Side-chain changes in a minibinder against an actinomycete sigma-70 factor

Target, an RNA polymerase sigma-70 factor from Actinomycetes: MARSLDADAEFTAFVEGAQPRLSRVAVLLTGNRSSAEDLVQEALIRTYVNWGKVRPEGAYSYTRRILVNLNTDRWRRRHLEAVPGDLADDRASASAARAYATVDHRDDIVFELAGLTARERSIVVMRYYLDLTERQVADELDISVGTVKSTCSRALARLGSQRVGEGRLS

Starting binder, 64 residues: SVEASLREFQEMVDAAEVDADFERFSEEFGDFVKNLSPDELRRATEQILQILQRAVRKFKRKQQ

Here is the predicted structure of the unmutated complex.
Amino acid sequence: MARSLDADAEFTAFVEGAQPRLSRVAVLLTGNRSSAEDLVQEALIRTYVNWGKVRPEGAYSYTRRILVNLNTDRWRRRHLEAVPGDLADDRASASAARAYATVDHRDDIVFELAGLTARERSIVVMRYYLDLTERQVADELDISVGTVKSTCSRALARLGSQRVGEGRLS
Amino acid sequence: SVEASLREFQEMVDAAEVDADFERFSEEFGDFVKNLSPDELRRATEQILQILQRAVRKFKRKQQ
């Protein structure tokens, strides 16, 4: 597949249009503006490398899928020598919670996301912030709709438990 | 080094005059970026995007 400067021009236009939207998603996933910027830039460069294979109408979704997977892989990579499973995710989630505590947000939902696992957070952000259907989330993450439903249910229960534990409404 | 290579790509863009120059840049730069390690890529992302945008702006100006 031949790369051309015309294709590169299309890519740079895509970057200009998509970067603000991608940055907002990345802040929700990481809780840290610096980490979010790094994550978005890496996702964009990986999209650049594959630009000839990416249809223009699917470019945002393609890049967003890379962004989400890089976030998950970033935590897995940090704990490569750790015991596989929930322990590694729990440690990554604890680190994210501390990072979220330093982020200046006006929306309590971003703060509450810190208590979720990386997978739970991704699904919740896609479903409720990006307003994607369960089917769309399932397709983007290559998982079943049933898994999306069950993960959402667990995440919402965890978020509800956090609000009660904080005593905000009592 | 990655910084030396990026400087060479910047010079390639500055010297580019005909479509073949830009096609060569696009192919070689794409391959260069593809082969960077994760650490190198993270450190160079801003420069990579700036070089690419510069090449695109120059190319579009010559298409008149």

The site combined nonpolar target residues, including L5, F11, I45, Y48 and V49, with polar ones such as S4, D8, T12, Q41 and E42. The binder covered it with its second and third helices. Every structure and effect on binding described here was a computational prediction, presumably a reasonable guess but never measured. Below, target residues are labelled as such, and all others belong to the binder.

The mutant L41→I/F59→H was predicted to bind more tightly than the start. At opposite ends of helix 3, isoleucine kept leucine's contact with target I45, and histidine took phenylalanine's place against target L5. A differently branched chain or a more polar ring may have suited these edges, but the unchanged partners gave no clear explanation. Both substitutions were carried forward.

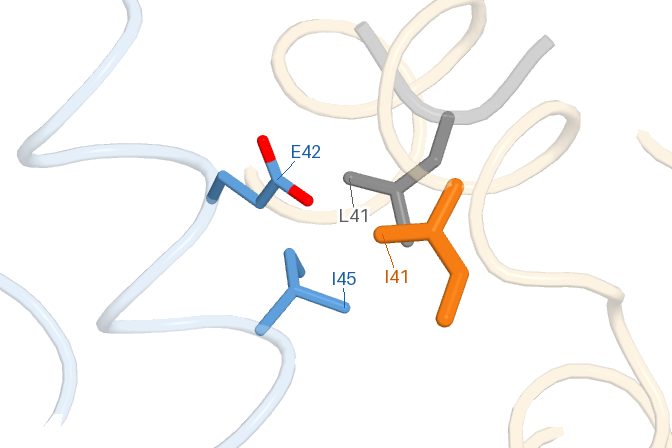
L41→I beside target E42 and I45, with the old side chain in gray, the new one in orange and target residues in blue. Throughout, dashed lines are the polar contacts of just the one model drawn; the text follows the consensus of the predictions, so the two can differ.

S26→E/L49→F ranked worse than the best design so far. In helix 2, S26 had hydrogen-bonded to target D8, while L49 in helix 3 had rested on target Q41 and I45. The mutant could not be placed reliably, but glutamate may have repelled the aspartate, and phenylalanine may have fitted leucine's space poorly.

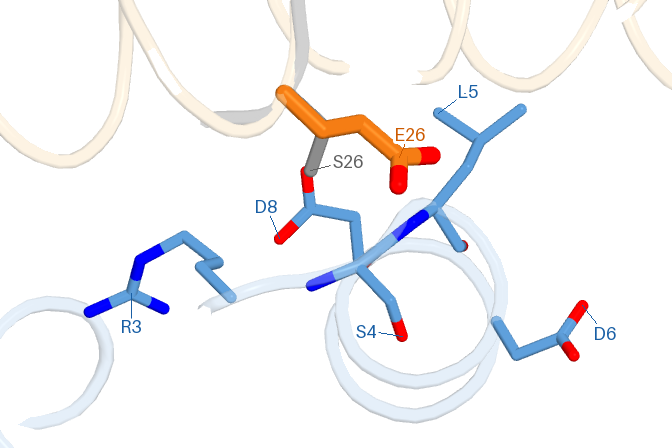
S26→E laid onto the earlier design's pose, near target S4, L5 and D8.

E23→V/V56→K came out far behind in the prediction. E23 in helix 2 had only grazed target S4 and L5, whereas V56 in helix 3 had nestled against target D8, A9 and T12. A long, charged lysine plausibly suited that compact spot badly, although no dependable structure emerged to show it.

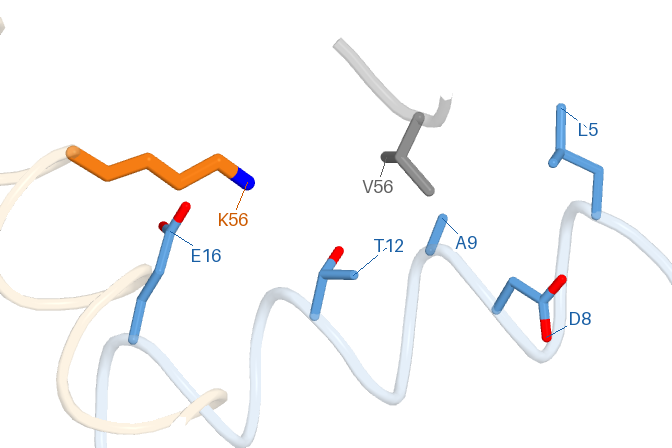
V56→K overlaid on the earlier design's pose, with target D8, A9 and T12.

E46→S/L49→N was predicted to impair binding. E46 in helix 3 had made little contact with target Q41, so the likelier cost was putting a polar amide where L49 had covered the nonpolar target I45. The mutant's position on the target was uncertain, leaving this an inference.

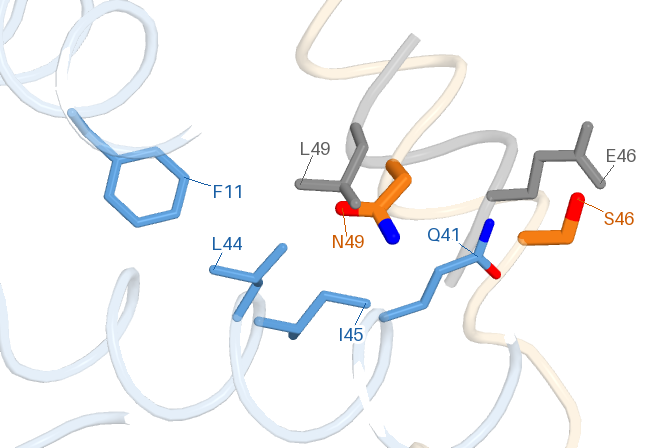
L49→N and E46→S with target F11, Q41, L44 and I45.

With E46→K/K62→L, the binder ranked far better. Glutamate at 46 had brushed target Q41, and lysine lightly touched both that residue and target E37. Reversing the charge near an acidic stretch may have turned repulsion into attraction, which needs no close packing. Position 62, near the end of helix 3, had no lasting target contact before or after, though leucine could have helped the helix itself. Their shares could not be separated, and both substitutions were kept.

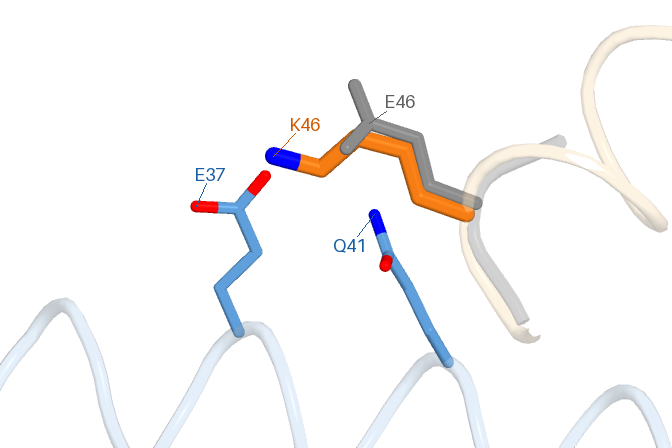
E46→K near target E37 and Q41.

F29→I/Q53→N was predicted to weaken binding greatly relative to the new best design so far. Position 29 in helix 2 stayed in marginal contact with target Y48. In helix 3, Q53 had lain against target T12, which the shorter asparagine scarcely reached. L52 also lost target D8 and T12, and K34 lost target V49, suggesting that the pair had disturbed the seating of both helices.

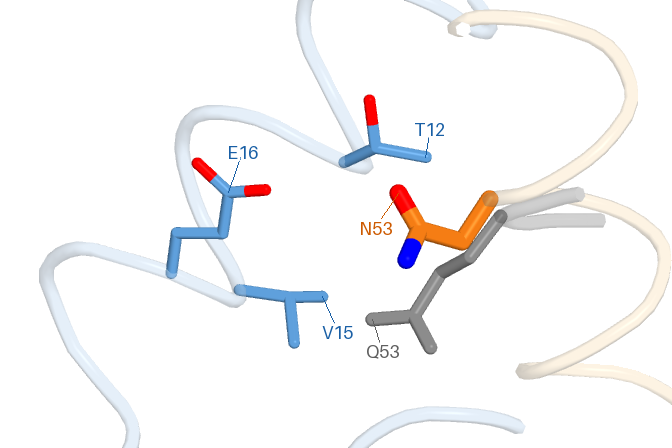
Q53→N beside target T12, V15 and E16.

The helix 2 mutant E23→I/E27→W ranked far worse. E23 had by now settled against target M1, A2 and L5, and isoleucine lost the alanine contact. E27 had met target M1, whereas tryptophan only skimmed target S4. The added hydrophobic bulk apparently found little to pack against, though these modest changes did not fully explain so large a drop.

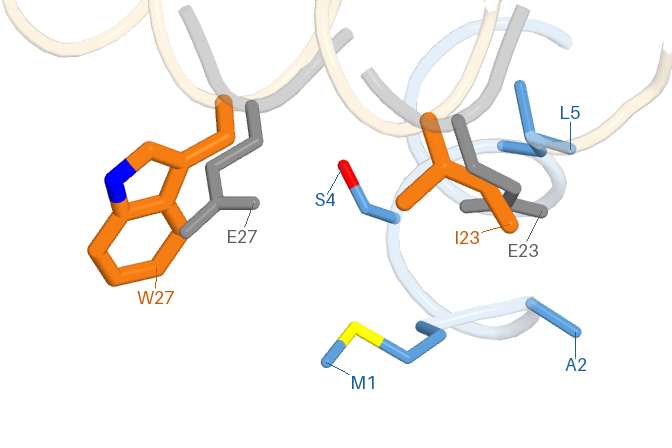
E23→I and E27→W with target M1, A2, S4 and L5.

S26→F/Q53→M was predicted to bind much more weakly, and its placement was unresolved. Phenylalanine could not supply serine's hydrogen bond to target D8 and may have crowded target S4. Methionine offered about the reach of Q53 toward target T12, but without the polar amide. Either change could have contributed.

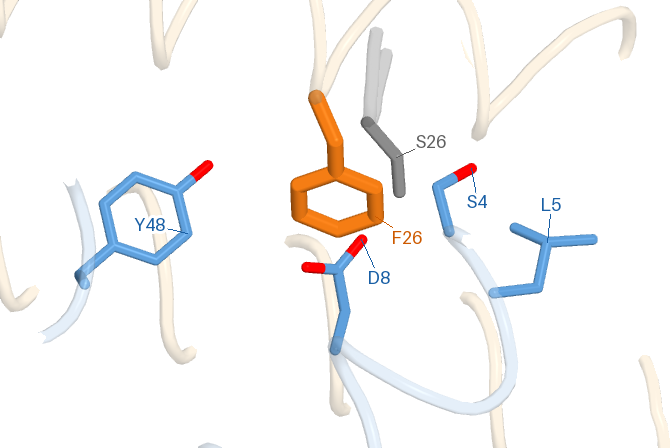
S26→F among target S4, L5, D8 and Y48.

E27→V/K46→S came out behind in the prediction. Valine gave up the contact E27 had made with target M1. Serine remained just within reach of target Q41 but no longer approached target E37. This fitted the idea that a positive charge helped at 46, although the loss at 27 could also have accounted for it.

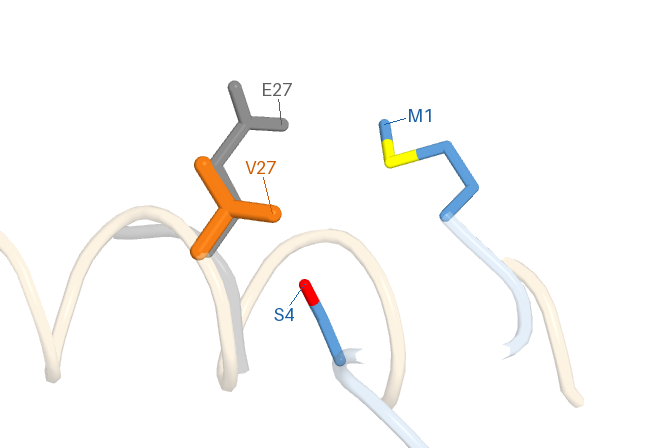
E27→V near target M1 and S4.

For E23→L/K34→Y, the prediction was much weaker binding. E23 had contacted target M1, A2 and L5, and K34, at the far end of helix 2, had leaned on target V49. A rigid aromatic ring may have been a poor replacement for flexible, charged lysine, but without a trustworthy structure the cause stayed open.

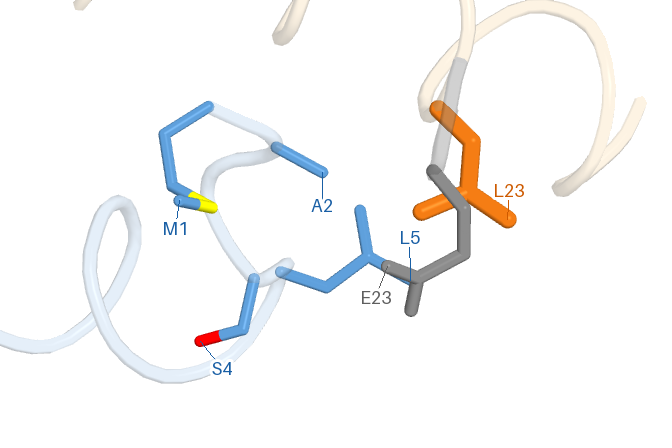
E23→L with target M1, A2, S4 and L5.

I48→K/L49→V was predicted to impair binding severely. These neighbours in the middle of helix 3 had both gripped target I45, with L49 also reaching target F11. No reliable arrangement was found for the mutant. Adding a charge and shortening the adjacent side chain probably undermined this hydrophobic patch.

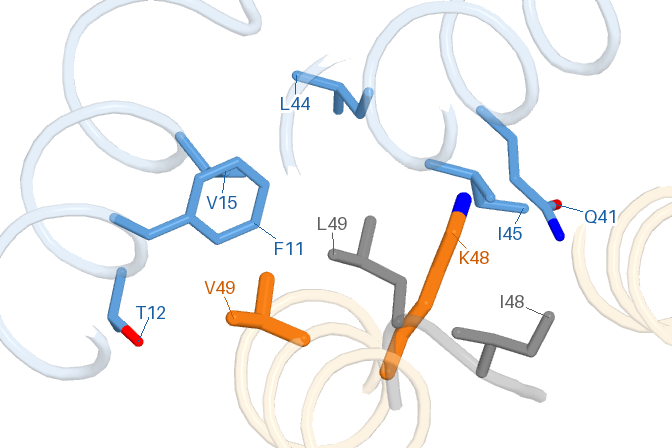
L49→V and I48→K facing target F11, V15, Q41 and I45.

E27→I/K34→I ranked far worse, with no well-defined complex. The original residues had touched target M1 and V49, respectively. Isoleucine removed their charges and put branching next to the backbone, which may have made the surface of helix 2 less favorable even with nonpolar partners nearby.

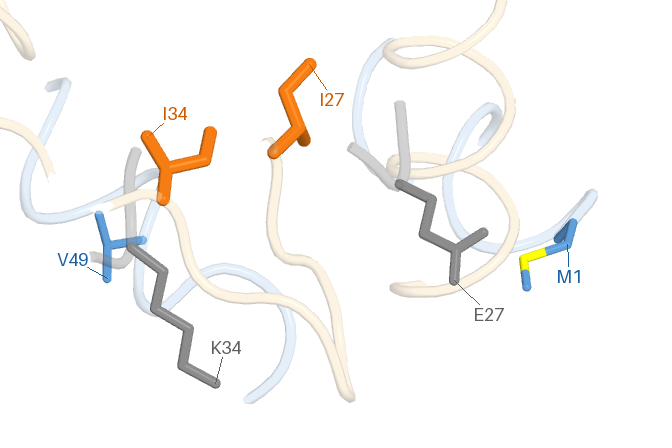
E27→I and K34→I laid onto the earlier design's pose, with target M1 and V49.

F29→W/L49→I fell far behind in the prediction. F29 had been at the fringe of target Y48, and L49 had spanned target F11 and I45. Tryptophan may have been too large, or isoleucine the wrong shape despite matching leucine in size. The modelled placement was too uncertain to distinguish these possibilities.

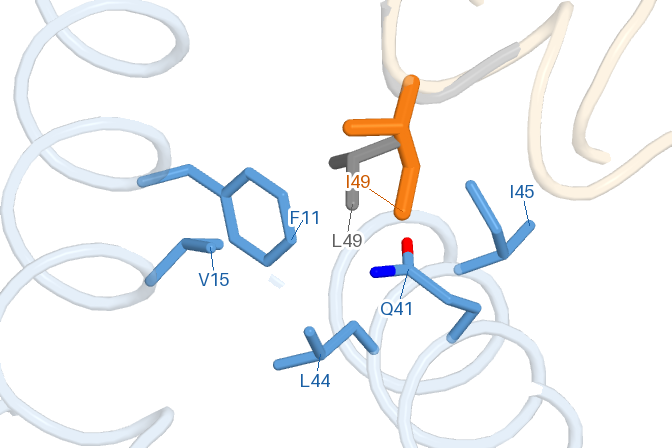
L49→I with target F11, V15, L44 and I45.

E23→V/L52→A was predicted to weaken binding sharply. From helix 3, L52 had reached into the centre of the site among target D8, F11, T12 and Y48, but alanine retained only a faint contact with the tyrosine. V23 hardly reached target L5, and a salt bridge between R42 and target E42 disappeared. The space left by leucine seemed the likeliest cause, though that substitution was not tested alone.

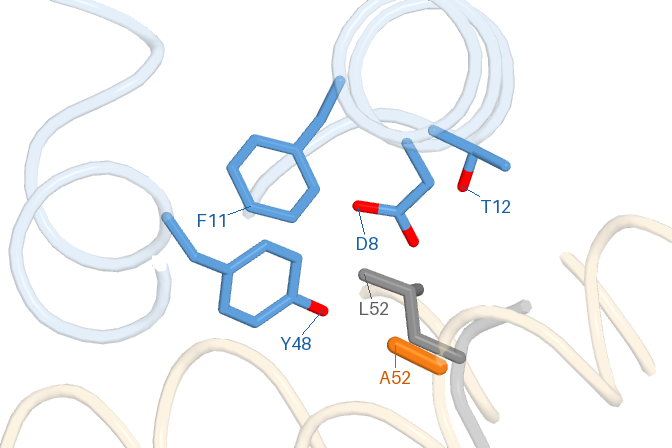
L52→A among target D8, F11, T12 and Y48.

E23→Q/K34→E ranked far worse and gave no dependable bound structure. Glutamine removed a charge beside target M1, A2 and L5 with little change in size, while glutamate reversed the charge beside target V49. Those earlier, mostly nonpolar partners did not explain the result.

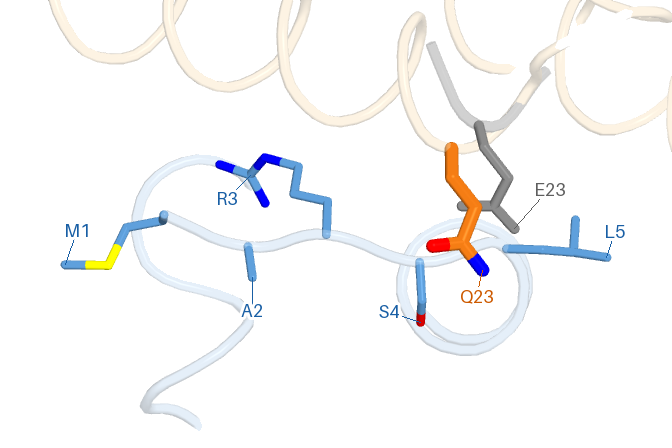
E23→Q near target M1, A2, R3, S4 and L5.

A20→G/T45→S was predicted to improve binding. Position 20 in helix 2 had no persistent target contact in either form. In helix 3, serine sat against target Q41, E42 and I45 as threonine had, keeping the hydroxyl while shedding a methyl group. R42 lost its salt bridge to target E42 but also moved clear of the like-charged target R46, and K34 left target V49. A small resettling may have helped, though these mixed changes offered no firm explanation. Both substitutions joined the best design so far.

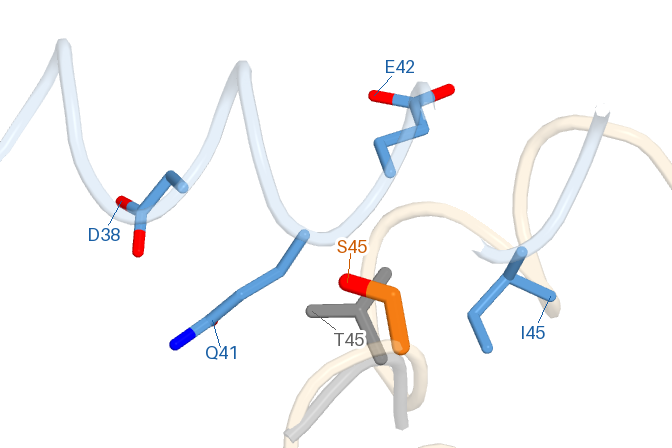
T45→S beside target D38, Q41, E42 and I45.

E23→F/G30→K came out about level in the prediction. E23 had rested on target L5, whereas phenylalanine lay against target M1 and S4. Further along helix 2, lysine pressed on target Y48, which glycine had hardly touched. S26 gained a hydrogen bond to target S4, F29 engaged target Y48 and K34 returned to target V49, while S45 lost target E42. The added contacts brought no net predicted benefit, and the pair was not kept.

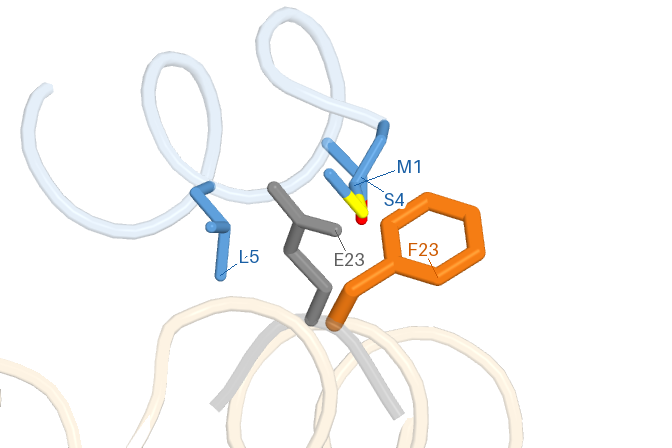
E23→F with target M1, S4 and L5.

The best design overall carried A20→G/L41→I/T45→S/E46→K/F59→H/K62→L. It ranked far better than the start, and its interface was predicted with confidence.

Final binder: SVEASLREFQEMVDAAEVDGDFERFSEEFGDFVKNLSPDEIRRASKQILQILQRAVRKHKRLQQ

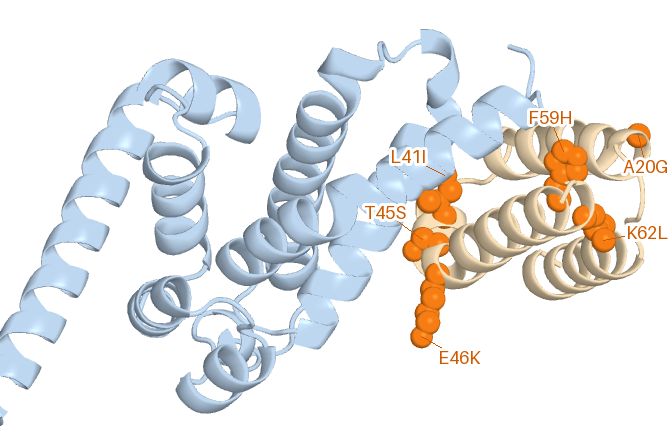
The final complex, with the target in pale blue, the binder in pale orange and side chains that differ from the start as orange spheres.

The predictions favored a hydrophobic face on helix 3: I41, I48 and L49 around target I45, L52 among target D8, F11, T12 and Y48, and V56 against target D8, A9 and T12. Helix 2 supported it with F22 on target L5, V33 on target Y48 and a small hydrogen-bonding serine at 26 for target D8. Around this core, the preferred design had serine at 45, lysine at 46 near the target's acidic stretch, glutamine at 53 and histidine at 59. Because substitutions came in pairs, each individual preference remained an inference.

The predictions argued against charge at 48 or 56, a truncated side chain at 52, and a bulky or acidic residue at 26. Every mutant that replaced L49, E27, F29 or K34 also ranked worse, while position 23 tolerated a change in one pairing. Overall, they favored closely fitting aliphatic side chains in the centre and a largely polar rim, with no advantage from simply making that rim more hydrophobic.